# Designing a minibinder for a Ruminococcus DUF2262 protein

A tyrosine stands out at this site on the DUF2262 domain-containing protein from Ruminococcus. Both the second helix and the first strand of a 93-residue minibinder rest against it. Every structure and binding effect described here is predicted by computation, not measured.

Target sequence: MFEYDESSELWIADLDNVIITCDELRDGYEEQALKIAENYASRLDEITDFLIKNGISDAFGEMTADELKDSLGVPQINIGNRTVSYTDHALDDSHIISFEYADSDLGSFMYLSIDG

Starting binder: SEDDEEIERELLRIVREALEAVGVDEDEIERVLAHVRRRRKLVRREGLDYSTTIIFLLDEERGRTVTRTLEVDIYEDEDGRRRVRATATVEVQ

Predicted structure:
């Protein structure tokens, strides 16, 4: 499932709807990756609400939750440090959107970050 | 590299100072510093030598939303040296 990418120095599992990464493989990560991939769609409303409440509009302008949801693209989710990143979103071509989650089931988000 | 380690040490120092100035408590500061480390690693993996990072810390205090915004710049000065800068602001809604 995970394949090592030398250029990023990450283990990567492309599960179509999400790309799961980790810096080092650990037992149970394949099960975690599958569970996150299975749950991602059901978390997307909570993610977009979090982004809107925490300042995404300051960087990209006002938008509805549906517009944001349609623009995010496929996330990269590092399960080792519990970070969600959107590097290929449709909002622009110069910024990365990311945040952390506290719950292993992809919940309790914090620290919305925008890099560019 | 030694330059990257120096940049990281300076970055963490100025970020701590900026967060203290806007009233983030010590436990939260440590969590944000860990987050900043992870952000820098991610940014470098995406190939960015210079960047601006904006981090939003949203909280509710006394029934109001308090948003602290941390802006971190890694930039090139006039001499071609890599430098860091951090600014934090607070807004109550």
């Amino acid at each position: 499932m995970f394949e090592y990418d030398e250029s990023s120095e990450l283990w990567i599992a492309d599960l179509d709807n999400v790309i799961i990464t980790c810096d080092e493989l650990r037992d149970g990560y394949e099960e975690q990756a599958l569970k996150i991939a299975e749950n991602y769609a059901s978390r997307l409303d909570e993610i977009t609400d979090f982004l809107i409440k925490n300042g995404i509009s300051d960087a990209f302008g006002e938008m509805t939750a549906d517009e944001l949801k349609d623009s995010l693209g496929v996330p990269q989710i590092n399960i080792g440090n519990r970070t969600v990143s959107y590097t290929d979103h449709a909002l622009d071509d110069s910024h990365i959107i990311s945040f952390e989650y506290a719950d292993s089931d992809l919940g309790s988000f914090m620290y919305l970050s925008i890099d560019g | 590299s030694e330059d990257d380690e120096e940049i990281e040490r300076e970055l963490l120092r100025i970020v701590r100072e900026a967060l203290e100035a806007v009233g983030v408590d010590e436990d939260e500061i440590e969590r944000v510093l860990a987050h900043v480390r992870r952000r820098r690693k991610l940014v470098r993996r995406e190939g960015l030598d210079y960047s601006t990072t904006i981090i939003f810390l949203l909280d509710e205090e006394r029934g109001r939303t308090v948003t602290r915004t941390l802006e971190v710049d890694i930039y090139e000065d006039e001499d071609g040296r890599r430098r860091v800068r951090a600014t934090a602001t607070v807004e109550v809604q």

That tyrosine is target Y111. Target residues are always marked as such, and all others belong to the binder. Each step alters the running best, initially the starting binder, and its changes carry forward only if the prediction improves.

## The second helix and neighbouring loop

Q: In step 1, how would S1N and E46Y alter the binder's engagement with the target?

A: Predicted engagement stays about the same, so neither is kept. Position 1 makes no lasting contact in either form. Y46 lies against target I96, as the glutamate does, and also reaches target T87, with no evident benefit.

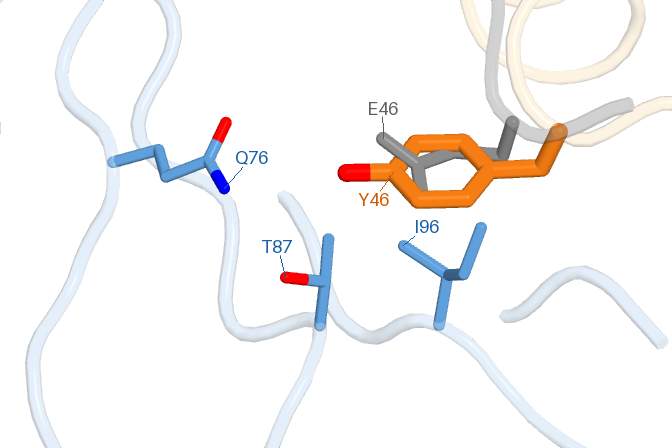
E46Y beside target Q76, T87 and I96, with the old side chain gray, the new one orange and target residues blue. Here and below, any dashes link polar atoms that lie close in one sampled model; a bond that most other predictions lack is treated as absent in the text.

Q: Might step 2, R31F with K41L, be expected to bind more poorly?

A: Yes, poorer binding is expected. F31 still rests on target Y111, though I55 no longer does. Uncharged L41 cannot reproduce the lysine's salt bridge to target D23, a plausible source of the decline.

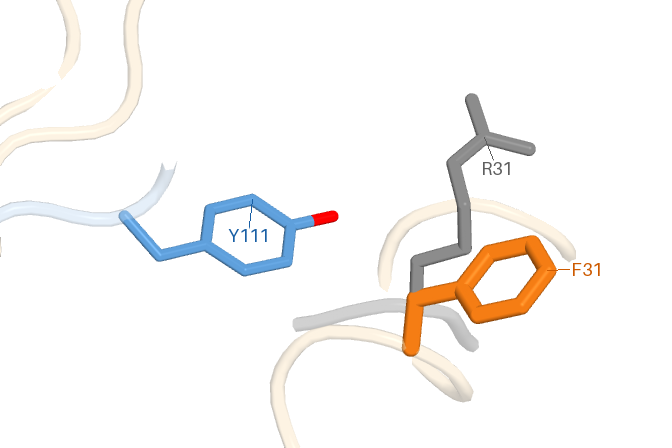
R31F beside target Y111.

Q: What is the verdict on step 3, E46P with I55V: a help, a hindrance or neither?

A: A predicted hindrance. V55 stays against target Y111, but P46 leaves target I96, and R45 loses its links to target S8, L10 and D23. Proline lacks the backbone hydrogen that helices rely on, so it may distort the turn carrying R45.

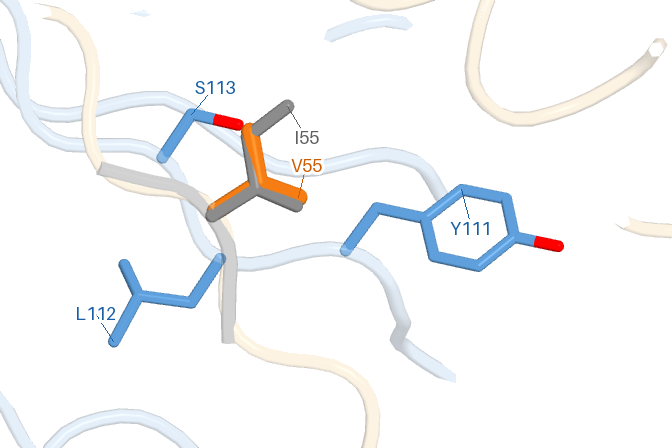
I55V near target Y111, L112 and S113.

Q: Does step 4, T52R, leave binding increased, decreased or unchanged?

A: Decreased, by prediction. This loop residue keeps its backbone hydrogen bond to target G116, and L48 gains contact with target I96. The contacts do not explain the decline.

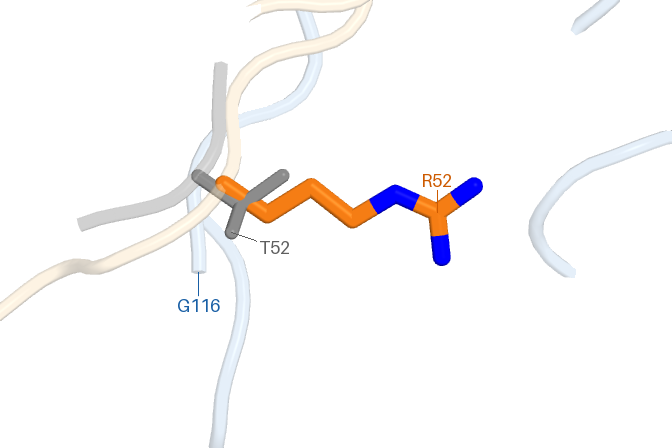
T52R beside target G116.

Q: If step 5 swaps in H35M, does the binder hold on any differently?

A: Yes, it is predicted to hold on better, and H35M enters the running best. Methionine gives up histidine's hydrogen bonds to target E100, S113 and Y111 but still nestles against target E100 and Y111. R39 moves its salt bridge from target D115 to target E100 and settles against target S98 and F99. A flexible, nonpolar neighbour may leave the arginine freer to take that position.

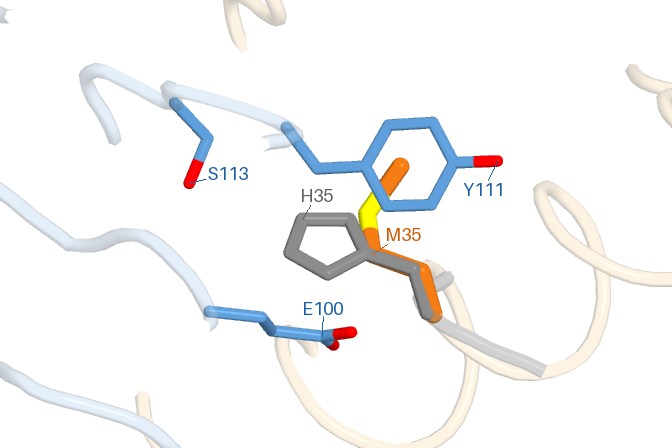
H35M among target E100, Y111 and S113.

## The paired strand and adjoining helix

Q: In which direction does step 6, I55F with E60P, push binding?

A: Computed binding stays about level, and neither change is kept. F55 touches target S113 as isoleucine does. P60 gives up the salt bridge to target K53, and L58 also leaves that lysine, while S51 gains a hydrogen bond to target G116. This salt bridge appears dispensable.

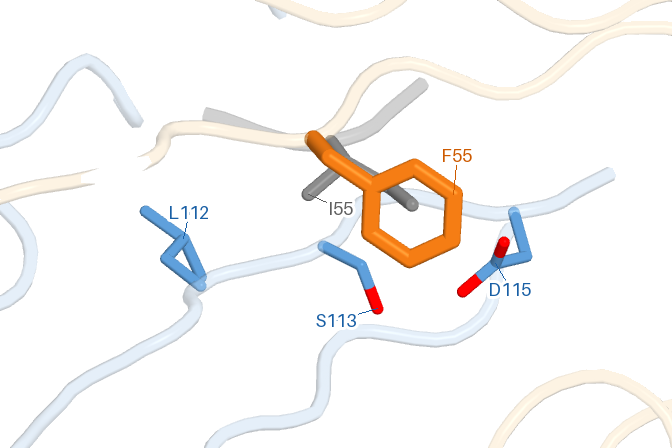
I55F near target L112, S113 and D115.

Q: How would K41F and E60V affect engagement in step 7?

A: They greatly weaken predicted engagement. Neither new side chain settles on the target, so the salt bridges to target D23 and K53 disappear. R45 also releases target D23 and S8, and L42 leaves target S85. Since step 6 tolerates losing the bridge from E60, disruption around target D23 is the likelier cause.

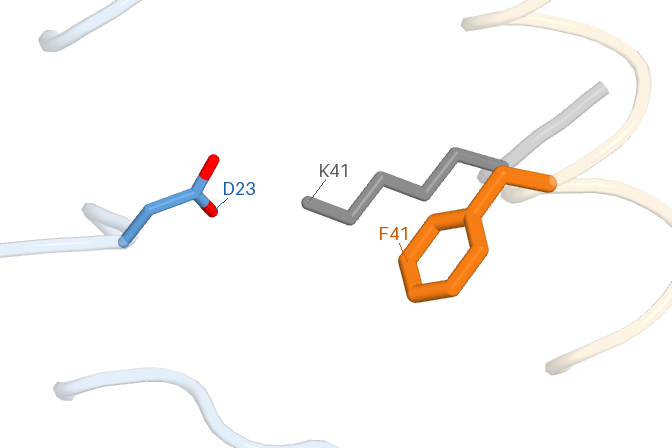
K41F near target D23.

Q: Should step 8, I55F alone, be expected to bind more poorly?

A: No, similar binding is expected, and the running best stands. F55 lies against target L112 and forms a backbone hydrogen bond with it. Meanwhile, I54 and F56 lose touch with target I114, and L58 with target K53. The gains and losses may cancel.

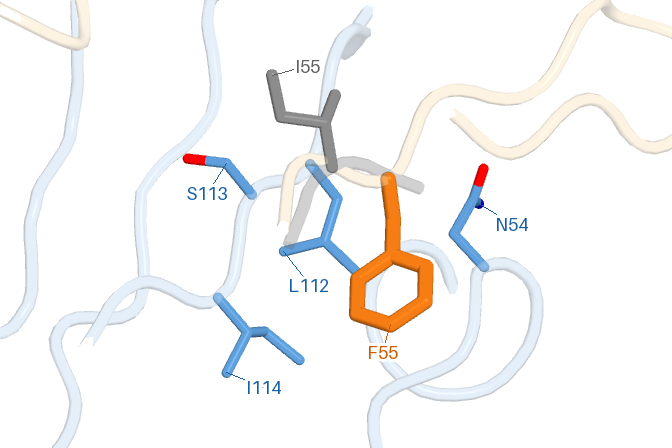
I55F near target N54, L112, S113 and I114.

Q: Is step 9, E28M with F56T, a help, a hindrance or neither?

A: A hindrance to modelled binding. M28 sits more firmly on target Y111, but V32 loses that contact. T56 keeps the backbone bond to target L112 and adds a hydrogen bond to target N54, yet lacks the ring's packing against target L112 and I114. A small polar residue probably covers this nonpolar patch poorly.

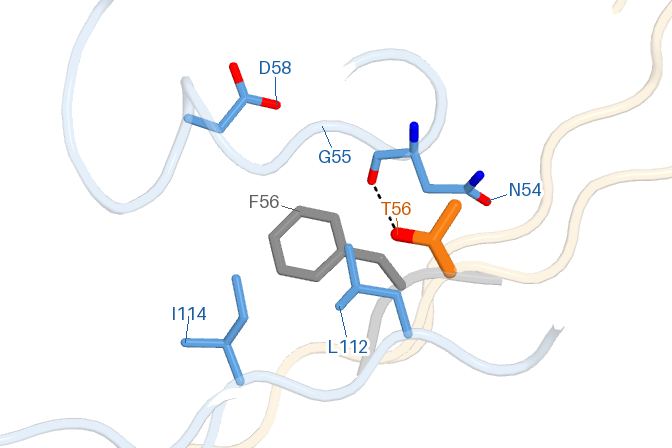
F56T among target N54, G55, D58, L112 and I114.

## The helix face and its charged partners

Q: How should step 10, R38M with L58D, be classed: increased, decreased or unchanged binding?

A: Predicted binding is decreased. M38 stays against target N81 but cannot form arginine's salt bridge to target E100. D58 loses leucine's packing against target K53 and N54, and the bridge from K41 to target D23 also goes. Either change could be responsible.

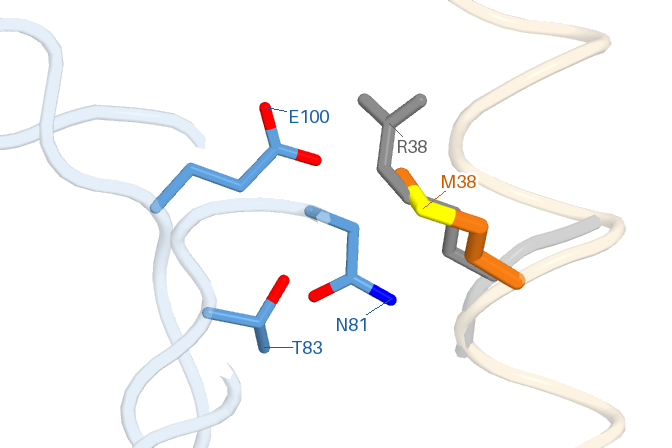
R38M near target N81, T83 and E100.

Q: With L42Y and R45Y swapped in at step 11, does the binder's hold differ?

A: Yes, its predicted hold is far weaker. Y42 trades packing against target S85 and I96 for a hydrogen bond to target Q76. Y45 loses everything arginine supplies: a hydrogen bond to the backbone of target S8, packing against target L10 and a salt bridge to target D23. Neutral rings seem a poor fit, though their separate effects are unknown.

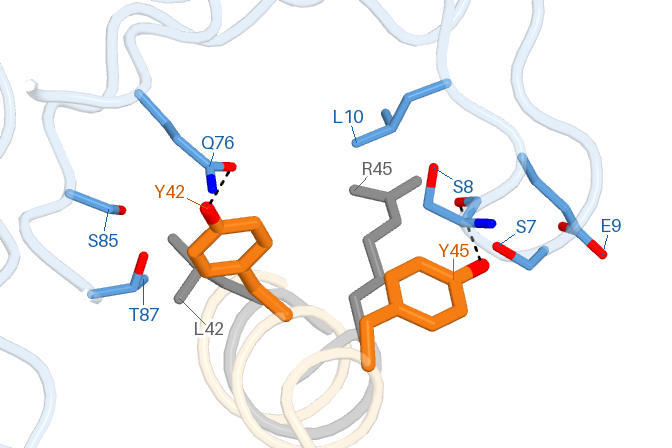
L42Y and R45Y near target S8, L10, Q76, S85 and T87.

Q: Which way does step 12, E28R with M35H, push binding?

A: Sharply downward, in the prediction. R28 loses the glutamate's faint contact with target Y111. Histidine recovers its hydrogen bonds, while R39 abandons target E100 and returns to target D115. This reverses the rearrangement of step 5, which probably explains part of the loss.

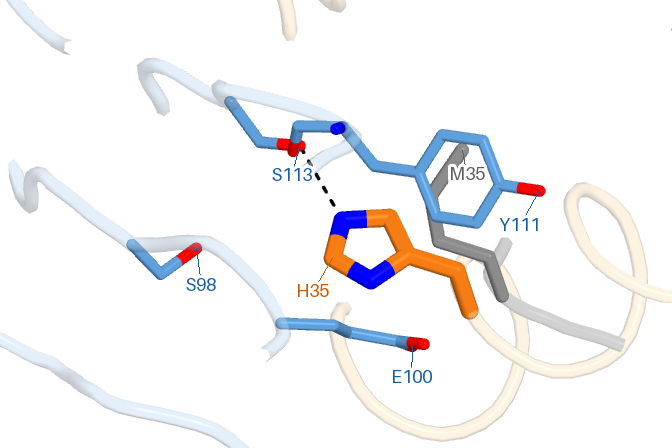
M35H among target S98, E100, Y111 and S113.

Q: What would step 13, E28G with M35H, do to engagement?

A: It weakens computed engagement greatly. G28 has no stable target contact, and R39 again switches from target E100 to target D115. Histidine is the shared suspect, but both drops are larger than the gain in step 5, suggesting that replacing E28 also costs something.

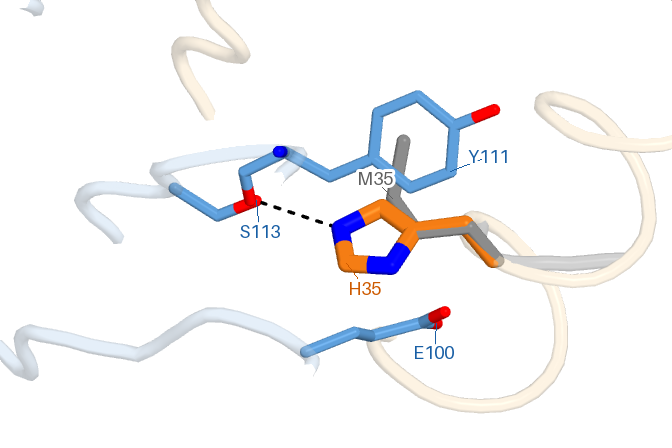
M35H beside target E100, Y111 and S113.

Q: Might R38F, in step 14, bind the target more poorly?

A: Yes, far poorer binding is expected. The ring touches target N78, N81 and T83 but forfeits the salt bridge to target E100. V32, L42 and R45 also lose packing. Together with step 10, this suggests that position 38 needs its positive charge more than added nonpolar surface.

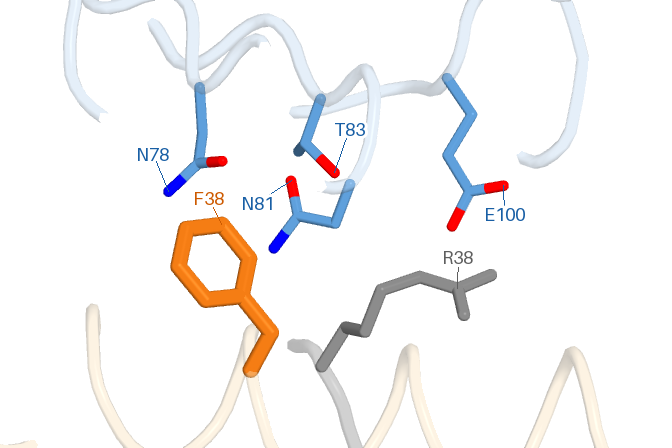
R38F among target N78, N81, T83 and E100.

## Around the target's terminal strand

Q: For step 15, do T52S and L58R help binding, hinder it or do neither?

A: They are predicted to help, and both join the running best. S52 keeps the backbone bond to target G116 and adds hydrogen bonds to target H95. R58 preserves packing against target K53 and N54 and hydrogen-bonds to that lysine's backbone. Its long side chain may supply the reach that aspartate lacks in step 10. T53 and E60 lose polar contacts, and neither change can be credited alone.

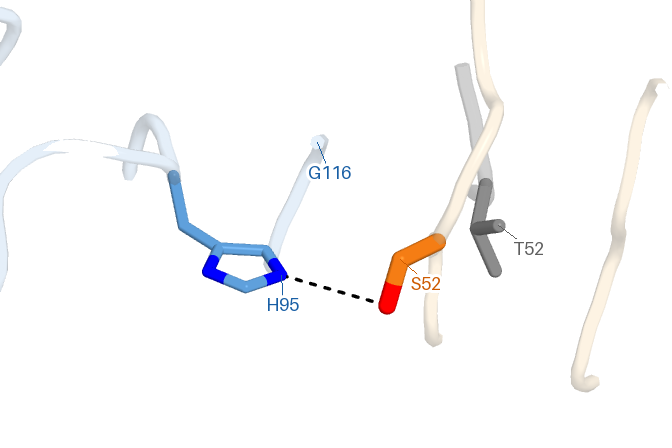
T52S beside target H95 and G116.

Q: Is binding increased, decreased or unchanged by step 16, V43F with I54T?

A: Predicted binding is increased, and both changes carry forward. F43 meets target I96 and D115 as valine does, perhaps covering them more fully, and T54 retains the backbone bond to target I114. L48, S51 and T53 gain contacts with target D115, while S52 releases target H95. The pair may seat the loop better around that aspartate.

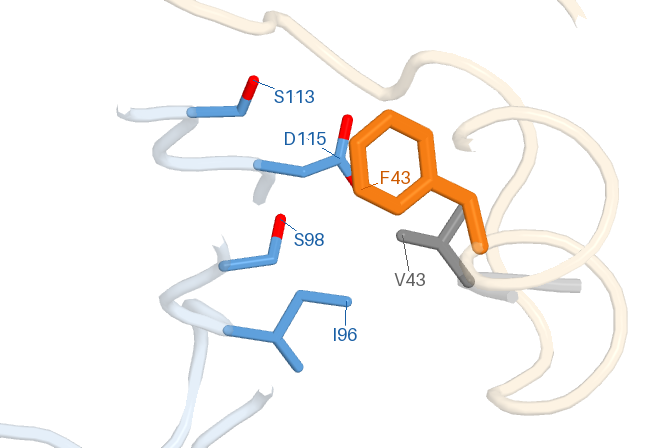
V43F near target I96, S98, S113 and D115.

Q: If step 17 brings in M35R and F56V, does the binder hold on differently?

A: Yes, its modelled hold weakens, so neither is kept. The binder shifts on the target, and R35 forms a salt bridge to target E100 while R39 loses its own. V56 keeps its backbone bond but loses packing against target G55 and L112. Competition between the arginines and loss of the ring may both contribute.

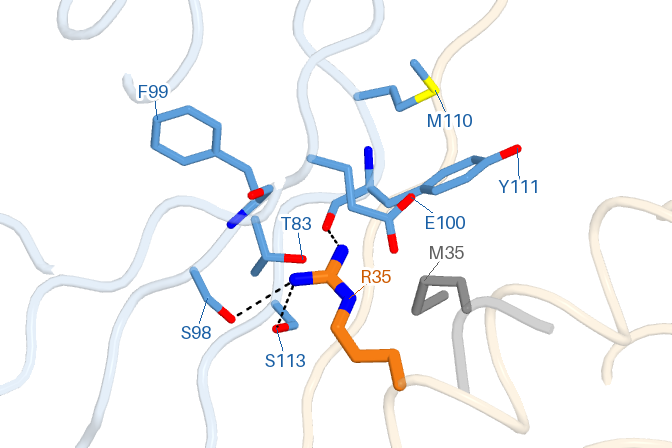
M35R among target S98, F99, E100, Y111 and S113.

## The whole interface

The best design comes from step 16. It carries H35M, V43F, T52S, I54T and L58R, and is predicted to bind far better than the start, with a confidently modelled interface.

Final binder: SEDDEEIERELLRIVREALEAVGVDEDEIERVLAMVRRRRKLFRREGLDYSSTTIFLRDEERGRTVTRTLEVDIYEDEDGRRRVRATATVEVQ

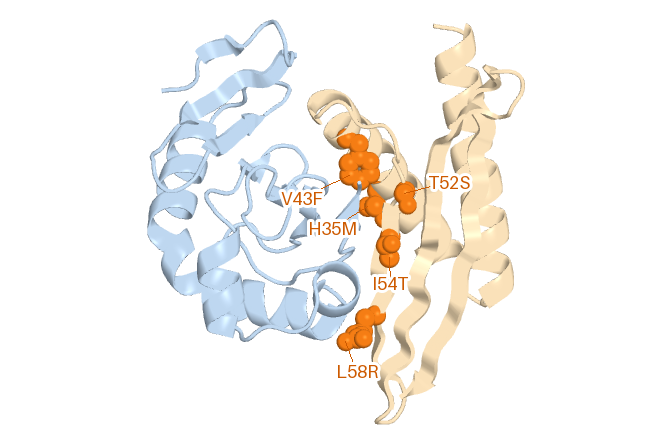
The final complex, with the target pale blue, the binder pale orange and side chains that differ from the start as orange spheres.

Along the helix, the predictions favor positive side chains facing the target's acids: R38 and R39 at target E100, and K41 and R45 at target D23. They favor flexible, nonpolar methionine at 35, which joins E28, V32 and L57 around target Y111.

Along the strand, they favor backbone pairing with target L112 and I114, an aromatic residue at 56, and a side chain at 58 long enough to lie against target K53 and N54. Between helix and strand, nonpolar F43 and L48 cover target I96 and D115. These preferences are less certain because they rest on contacts and paired changes.

The predictions argue against replacing the positive charges at 38, 41 or 45 with neutral bulk. They also disfavor histidine at 35 and arginine at 52 and, more tentatively, arginine at 35, proline at 46, small residues at 56 and aspartate at 58.